# Reading a nanobody interface, side chain by side chain

Our target is a BLUF domain-containing protein.

Target sequence: MSLFRIVYVSDAVGDAGVGLLPLIDIIGASDRNNRRDHVTGVLMRHDGRFFQAIEGARVDLDRLLGRLRADRRHTNIRILADLVIDQRLFPGWAMAQMDASPGLERLLSEGLDHPSASASADRIVSEASRSLAAVS

Starting nanobody, numbered sequentially like the target: QVQLQESGGGLVQAGGSLRLSCKASGIDFDDYRMTWYRQAPGKERELVALIYNERIQTTVDSVKGRFTISRDNVQNTVYLEMNNLKPEDTAVYYCNAYDFDTGEDYWGQGTQVTVSS

Backbone model:
Amino acid sequence: MSLFRIVYVSDAVGDAGVGLLPLIDIIGASDRNNRRDHVTGVLMRHDGRFFQAIEGARVDLDRLLGRLRADRRHTNIRILADLVIDQRLFPGWAMAQMDASPGLERLLSEGLDHPSASASADRIVSEASRSLAAVS
Amino acid sequence: QVQLQESGGGLVQAGGSLRLSCKASGIDFDDYRMTWYRQAPGKERELVALIYNERIQTTVDSVKGRFTISRDNVQNTVYLEMNNLKPEDTAVYYCNAYDFDTGEDYWGQGTQVTVSS
């Protein structure tokens, strides 16, 4: 069965963009649901926006995207990548939370319509994976 | 049915220590955010510490370094270790469970902590 990775940016709504409890609640719900569905991934929050990568089987990621589009804590989901992958970058992490990297800050400041946005997203995801491996 | 029962409160001199316990029933800790709040007379209830899992646990700045939150999945109990207690820590301490699926909060009855100078 093929594995996929989807990477997106979204706009946080209200306190979800800044509050500690809203962020923990998002991570907790994602961790629980993703363990059930064999999804792995990473979440970053910066300047009122979320950057997320999710990995899993096509049907599971499509179902998760449906839930994400209905989630009122964010809006304006912009898909930056949807790729077939050979192996997961975040094995063992149903939902890792990380601080925004300098690469993510640059991506968000340059704009999501920029032609390099997808390649930037891939680099950000790869750097995040290496950072988690270094601390694990 | 979710039920939370706090214990471990009492009277202690400043600089002393207490450990609060919150025995939970009807929950799987992996599905809930567990939180300690406190409320002093005439003040609003305030967050003290939270724990989701072994990797996500934190305390607010005013008690950082003095209070530690932990949990025991076998005993189904959340703890708040309180060290170097100060008179301003005097409050009723409440255990809270937040259900990620329903968005509902569950509360215990509270336990009184009194710190004398």
């Amino acid at each position: 069965m093929s594995l996929f990775r989807i990477v997106y940016v979204s706009d946080a709504v209200g306190d979800a963009g800044v509050g500690l409890l809203p962020l923990i609640d998002i991570i907790g719900a994602s961790d629980r649901n993703n363990r059930r569905d064999h999804v792995t991934g990473v979440l970053m929050r910066h300047d009122g926006r979320f950057f997320q990568a999710i990995e899993g089987a096509r049907v599971d990621l499509d179902r998760l995207l449906g839930r994400l589009r209905a989630d009122r804590r964010h809006t304006n989901i912009r898909i930056l990548a949807d790729l077939v992958i050979d192996q997961r970058l975040f094995p063992g992490w149903a939902m890792a939370q990380m601080d925004a990297s300098p690469g993510l800050e640059r991506l968000l400041s340059e704009g999501l319509d920029h032609p390099s946005a997808s390649a930037s997203a891939d680099r950000i995801v790869s750097e995040a994976s290496r950072s988690l491996a270094a601390v694990s | 049915q979710v039920q939370l029962q706090e214990s471990g409160g009492g009277l202690v001199q400043a600089g002393g220590s207490l450990r609060l316990s919150c025995k939970a029933s009807g929950i799987d800790f992996d599905d809930y955010r567990m939180t300690w709040y406190r409320q002093a007379p005439g003040k609003e209830r305030e967050l003290v510490a939270l724990i989701y899992n072994e990797r996500i646990q934190t305390t607010v700045d005013s008690v950082k370094g003095r209070f530690t939150i932990s949990r025991d999945n076998v005993q189904n109990t959340v703890y708040l270790e309180m060290n170097n207690l100060k008179p301003e820590d005097t409050a009723v301490y409440y255990c809270n469970a937040y259900d990620f699926d329903t968005g509902e909060d569950y509360w215990g009855q509270g336990t009184q902590v009194t710190v004398s100078s």

Every structure and binding effect here was computed, and none was measured.

## 1. Binder positions 53, 54 and 56

With tyrosine in place of Asn53, proline in place of Glu54 and arginine in place of Ile56, all in CDR2, the predicted association improved. Asn53 had only grazed the target's Asp31, whereas the larger tyrosine lay against Asp31 and Arg35. Ile56 had brushed the target's Ile24 and Ile27. Arginine, long and positively charged, packed against Ile27, formed a salt bridge with Asp31 and hydrogen-bonded to the Met95 backbone. Position 54 had no lasting contact either way, and the binder's Arg55 left the target's Trp93. The new contacts plausibly explained the gain, and this design became the current lead.

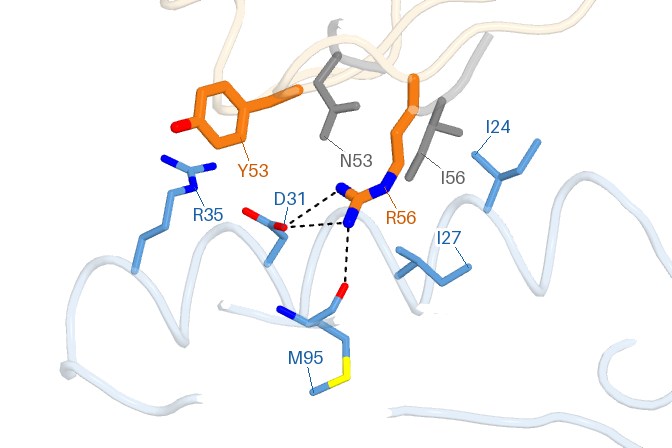
Arginine in place of Ile56 and tyrosine in place of Asn53, with old side chains gray, new ones orange, and target Ile24, Ile27, Asp31, Arg35 and Met95 blue. These views use one predicted model apiece and draw its polar contacts as dashes; the description keeps to bonds found in a majority of the models.

## 2. Binder positions 30, 98 and 101

Serine in place of Asp30, glycine in place of Tyr98 and serine in place of Asp101 reduced predicted binding. Each swap gave something up: in order, a backbone hydrogen bond to the target's Arg35, packing against Asp25, and a salt bridge to Arg32. The binder's Arg33 newly reached the target's Ile24, but that apparently did not compensate.

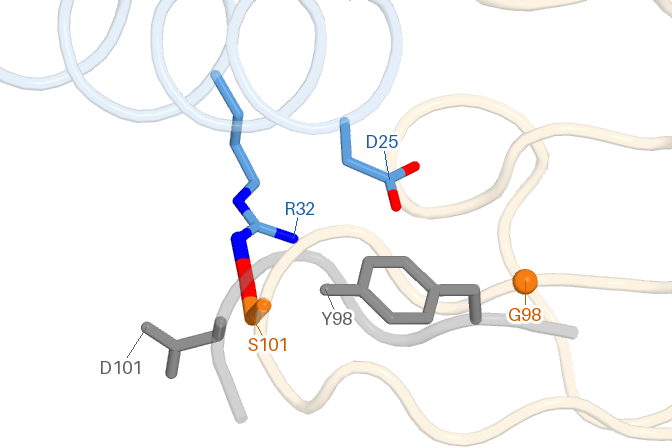
Serine in place of Asp101 and glycine in place of Tyr98, with target Asp25 and Arg32.

## 3. Binder positions 50 and 98

The mutant with glycine in place of Leu50 and valine in place of Tyr98 was classed as strongly affinity-reducing in the predictions. It could not be placed reliably on the target. Leu50 had covered the target's Ile24 and Tyr98 had rested on Asp25, so shrinking both may have hollowed out the interface.

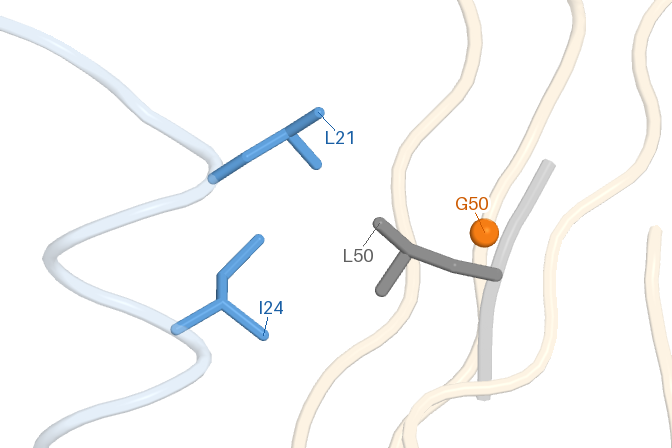
Glycine in place of Leu50, with target Leu21 and Ile24.

## 4. Binder positions 52 and 101

With glutamine in place of Tyr52 and glutamate in place of Asp101, the modelled association deteriorated sharply, leaving no dependable binding geometry. Tyr52 had pressed on the target's Ile24 and Gly28, a nonpolar patch probably ill suited to glutamine. Glutamate kept the charge that had paired with the target's Arg32, though on a longer side chain.

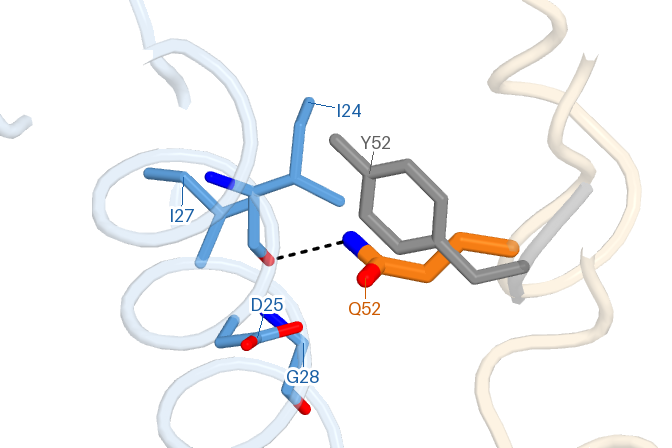
Glutamine in place of Tyr52, with target Ile24, Asp25, Ile27 and Gly28.

## 5. Binder positions 53 and 56

Aspartate in place of Tyr53 and isoleucine in place of Arg56 greatly weakened predicted binding, and no convincing complex emerged. Think about the charges around the target's Asp31. The binder lost its positive partner for that residue and gained a negative group, which may have repelled it.

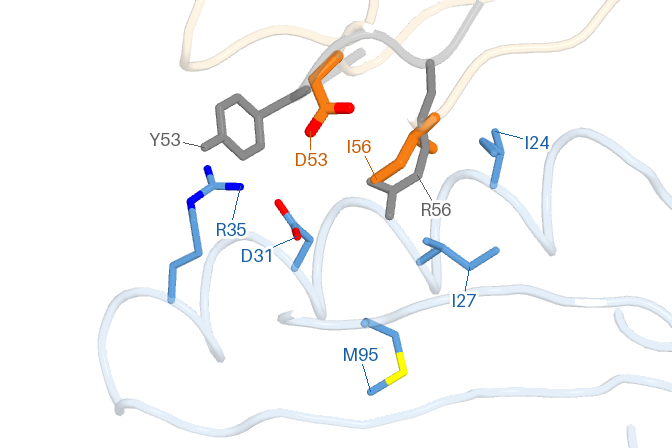
Isoleucine in place of Arg56 and aspartate in place of Tyr53, with target Ile27, Asp31, Arg35 and Met95.

## 6. Binder positions 50 and 100

The design with valine in place of Leu50 and tyrosine in place of Phe100 came out as affinity-enhancing in the predictions, and became the current lead. Valine still met the target's Ile24, and the CDR3 ring still covered Asp25, Gly28 and Ala29, whose tiny glycine and alanine let a flat side chain approach the helix. Around the target's Arg32, the binder's Tyr53 gained packing while its Asp31 and Asp101 lost theirs. These shifts offered no clear explanation for the gain.

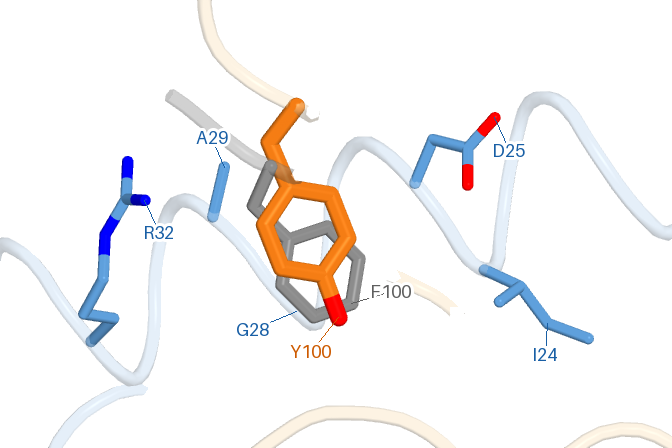
Tyrosine in place of Phe100, with target Asp25, Gly28, Ala29 and Arg32.

## 7. Binder positions 54 and 100

With tyrosine in place of Pro54 and valine in place of Tyr100, the predicted association fell steeply. The model found no trustworthy arrangement. Short, branched valine probably could not span the target's Asp25, Gly28 and Ala29. Pro54 had only skimmed the target's Asp31 and Arg35, but replacing it may have loosened CDR2.

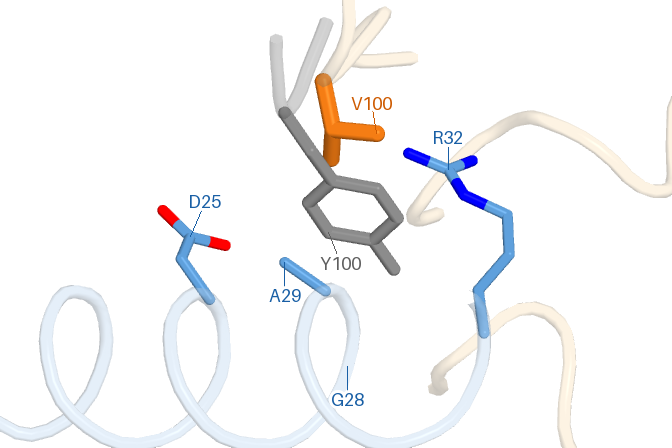
Valine in place of Tyr100, with target Asp25, Gly28, Ala29 and Arg32.

## 8. Binder positions 31 and 57

Asparagine in place of Asp31 and isoleucine in place of Gln57 boosted predicted binding, giving us a new current lead. Notice that CDR1 traded a salt bridge with the target's Arg32 for a hydrogen bond. Position 57 made no sustained contact before or after, but neighboring Thr58 now packed against the target's Leu20. We could not credit either swap alone.

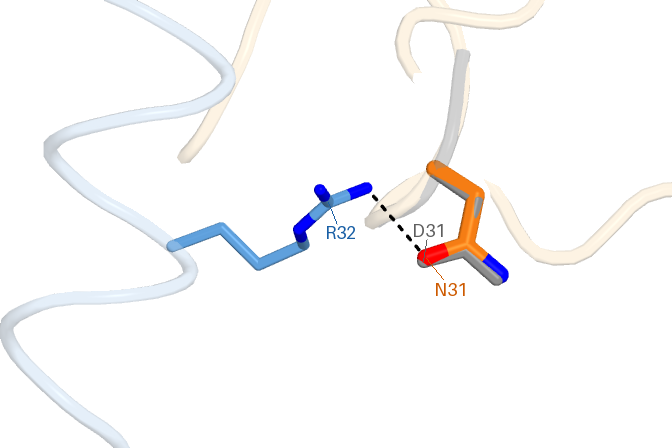
Asparagine in place of the binder's Asp31, with target Arg32.

## 9. Binder positions 53 and 100

The mutant with aspartate in place of Tyr53 and leucine in place of Tyr100 was predicted to be strongly affinity-reducing, with its placement unresolved. By now Tyr53 lay across the target's Gly28, Asp31, Arg32 and Arg35, while Tyr100 covered Asp25, Gly28 and Ala29. Losing both rings probably stripped away much of the contact with this helix.

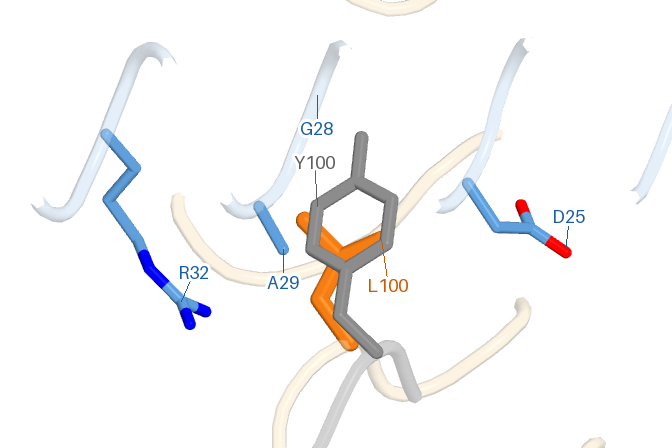
Leucine in place of Tyr100, overlaid on the earlier design's pose, with target Asp25, Gly28 and Ala29.

## 10. Binder positions 31, 56 and 98

With leucine in place of Asn31, glutamine in place of Arg56 and phenylalanine in place of Tyr98, the computed association worsened greatly. No reliable complex remained to inspect. Leucine's side chain could not hydrogen-bond to the target's Arg32, glutamine had no charge to offer Asp31, and phenylalanine lacked a hydroxyl near Asp25. Any of these could have mattered.

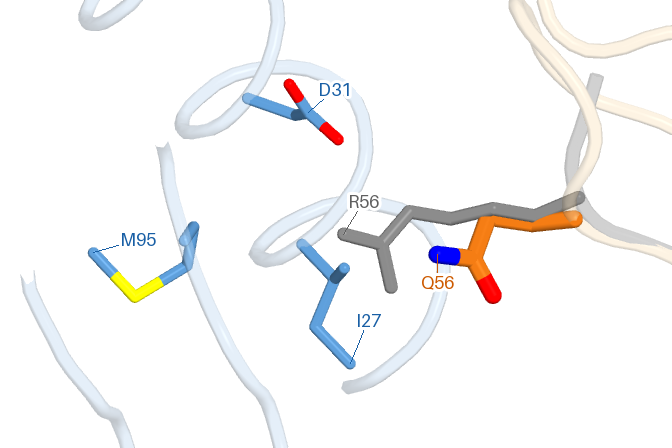
Glutamine in place of Arg56, superimposed on the earlier design's pose, with target Ile27, Asp31 and Met95.

## 11. Binder positions 50 and 53

Leucine in place of Val50 and asparagine in place of Tyr53 cut predicted binding severely. Both restored starting residues. Leucine met the target's Ile24 just as valine had, but asparagine only skimmed Gly28, Asp31, Arg32 and Arg35, where the ring had packed. That pointed to position 53 as the likelier cause.

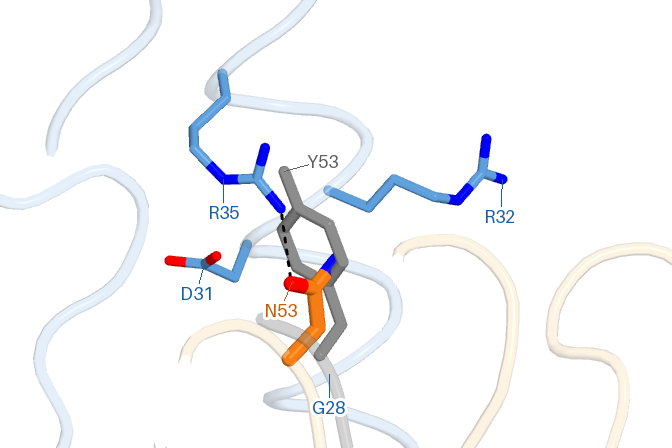
Asparagine in place of Tyr53, with target Gly28, Asp31, Arg32 and Arg35.

## 12. Binder positions 31, 58 and 100

The design with aspartate in place of Asn31, isoleucine in place of Thr58 and phenylalanine in place of Tyr100 fell into the strongly affinity-reducing class of predictions. Yet aspartate regained its salt bridge to the target's Arg32, isoleucine touched Ile24 as well as Leu20, and phenylalanine kept tyrosine's partners. The binder's Tyr53 did lose its packing on the target's Gly28 and Arg32, but the contacts did not readily explain so large a drop.

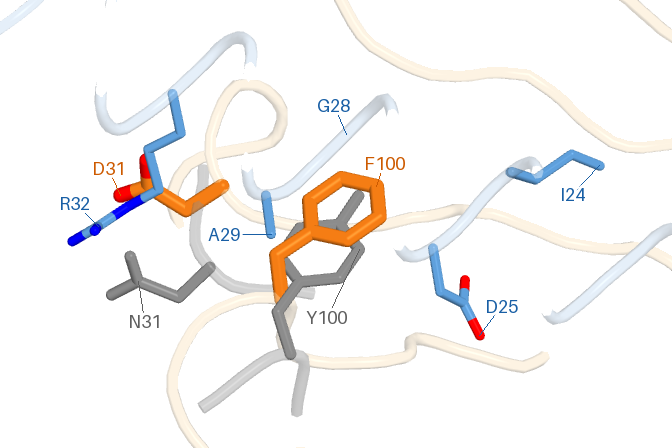
Phenylalanine in place of Tyr100 and aspartate in place of Asn31, with target Asp25, Gly28, Ala29 and Arg32.

## 13. Binder positions 54 and 98

With lysine in place of Pro54 and asparagine in place of Tyr98, the predicted association deteriorated badly, and the binder's position became uncertain. Lysine put a positive charge near the target's Arg35 and removed proline's backbone restraint. Asparagine offered less surface to the target's Asp25. We could not separate these possible costs.

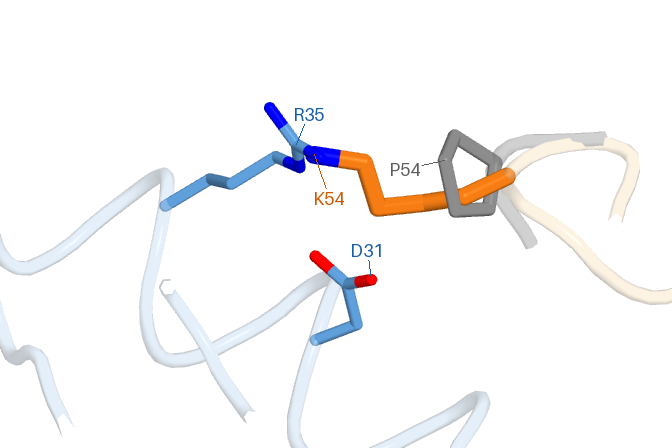
Lysine in place of Pro54, laid over the earlier design's pose, with target Asp31 and Arg35.

## 14. Binder positions 52 and 100

Phenylalanine in place of Tyr52 and leucine in place of Tyr100 sharply reduced modelled binding, with no credible docking. Tyr52 had rested on the target's Ile24 and Ile27, and phenylalanine removed only its hydroxyl. Leucine again took away the ring over the target's Gly28 and Ala29, arguably the bigger disturbance.

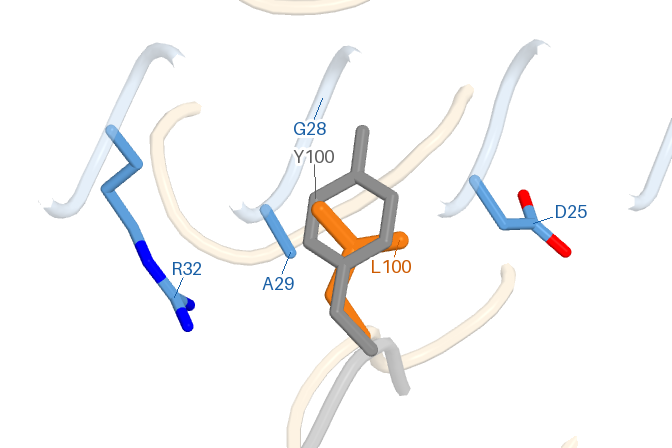
Leucine in place of Tyr100, with target Asp25, Gly28, Ala29 and Arg32.

## 15. Binder positions 58 and 99

The mutant with tryptophan in place of Thr58 and asparagine in place of Asp99 was predicted to be affinity-enhancing, and took over as the current lead. Like threonine, tryptophan packed against the target's Leu20, but its broad ring may have buried that greasy side chain better. Position 99 never settled against the target, although losing its charge could have helped indirectly.

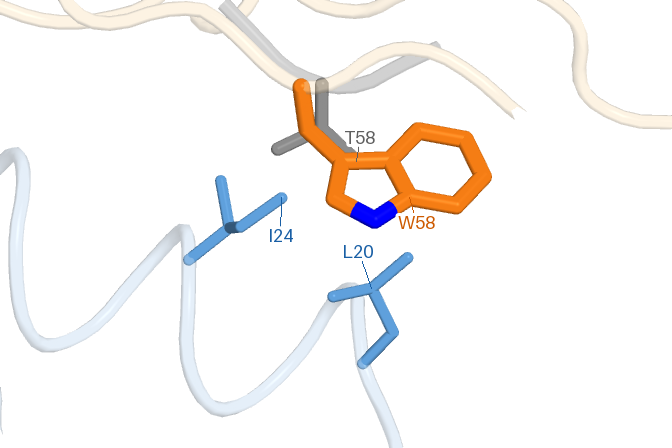
Tryptophan in place of Thr58, with target Leu20 and Ile24.

## 16. Binder positions 52 and 53

With isoleucine in place of Tyr52 and tryptophan in place of Tyr53, the predicted association declined. Isoleucine kept the packing on the target's Ile24 and Ile27. Tryptophan, however, merely grazed Arg35 and abandoned Gly28, Asp31 and Arg32, suggesting that a bigger ring fitted poorly. The binder's Asp30 gained packing on the target's Arg32 and a salt bridge to Arg35, apparently too little to make up for it.

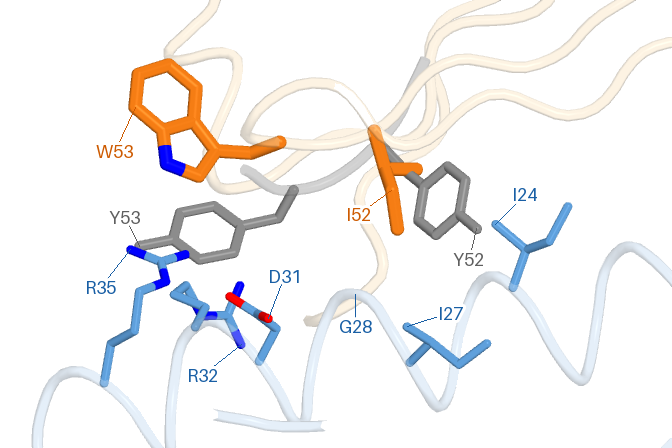
Tryptophan in place of Tyr53 and isoleucine in place of Tyr52, with target Ile24, Ile27, Gly28, Asp31, Arg32 and Arg35.

## 17. Binder positions 53 and 56

Aspartate in place of Tyr53 and glycine in place of Arg56 lowered predicted binding drastically, leaving the complex ill defined. As in design 5, an acid probably faced the target's Asp31. Glycine also had no side chain with which to reach the target's Ile27, Asp31 or Met95.

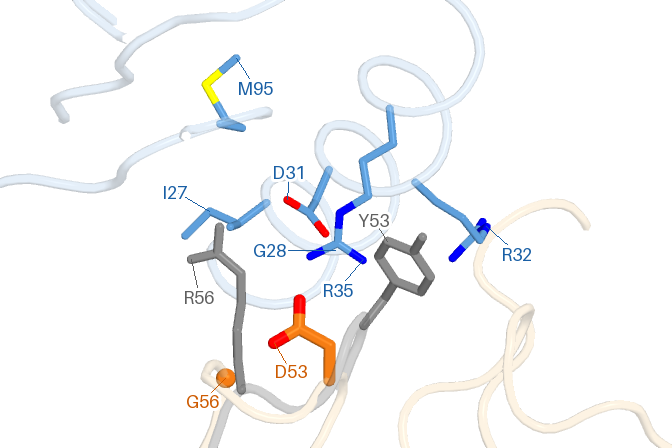
Aspartate in place of Tyr53 and glycine in place of Arg56, with target Ile27, Asp31, Arg35 and Met95.

## 18. Binder positions 30, 52 and 100

The design with phenylalanine in place of Asp30, tryptophan in place of Tyr52 and asparagine in place of Tyr100 was computed to be strongly affinity-reducing. Position 30 lost its faint contact with the target's Arg32. Tryptophan stayed on Ile24 and hydrogen-bonded to its backbone but left Ile27, while asparagine held only Asp25. The binder's Asn31 and Tyr53 also let go of the target's Arg32 and Gly28, respectively, so the loss seemed to be spread along the helix.

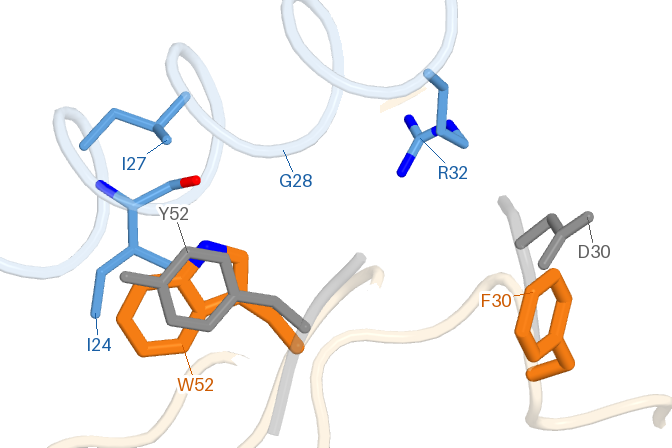
Tryptophan in place of Tyr52 and phenylalanine in place of Asp30, with target Ile24, Ile27, Gly28 and Arg32.

## What this target wants

Design 15 was the best overall, carrying the swaps from designs 1, 6 and 8 along with its own. Its predicted binding was far better than the starting nanobody's, and its interface was modelled with confidence.

Final sequence: QVQLQESGGGLVQAGGSLRLSCKASGIDFDNYRMTWYRQAPGKERELVAVIYYPRRIWTVDSVKGRFTISRDNVQNTVYLEMNNLKPEDTAVYYCNAYNYDTGEDYWGQGTQVTVSS

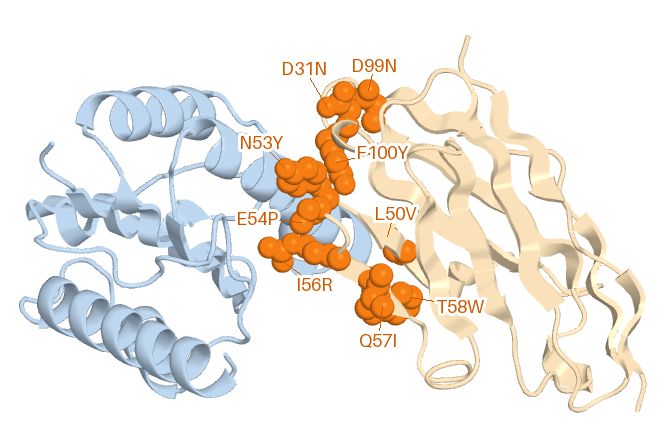
The whole final complex, with the target pale blue, the binder pale orange and side chains that differ from the start as orange spheres.

Because swaps always came in groups, our lessons about single positions remain inferences. The predictions favored nonpolar cover for the hydrophobic end of the target's helical site: binder Trp58 on Leu20, framework Leu47 on Leu21, Val50 on Ile24, and Tyr52 on Ile24 and Ile27. Further along, they favored tyrosines, with Tyr98 on Asp25, Tyr100 over Asp25, Gly28 and Ala29, and Tyr53 across Gly28, Asp31, Arg32 and Arg35.

For the target's charged residues, they favored complementary partners. Binder Arg33 paired with Asp25, and Arg56 paired with Asp31 while also reaching Ile27 and the Met95 backbone. The target's Arg32 took a salt bridge from Asp101 and a hydrogen bond from neutral Asn31.

The predictions argued against an acid or a poorly fitting side chain at binder position 53, against giving up Arg56 or Pro54, and against replacing the tyrosines at 52, 98 and 100. Extra salt bridges did not rescue designs in which Tyr53's broad contact with the helix was diminished.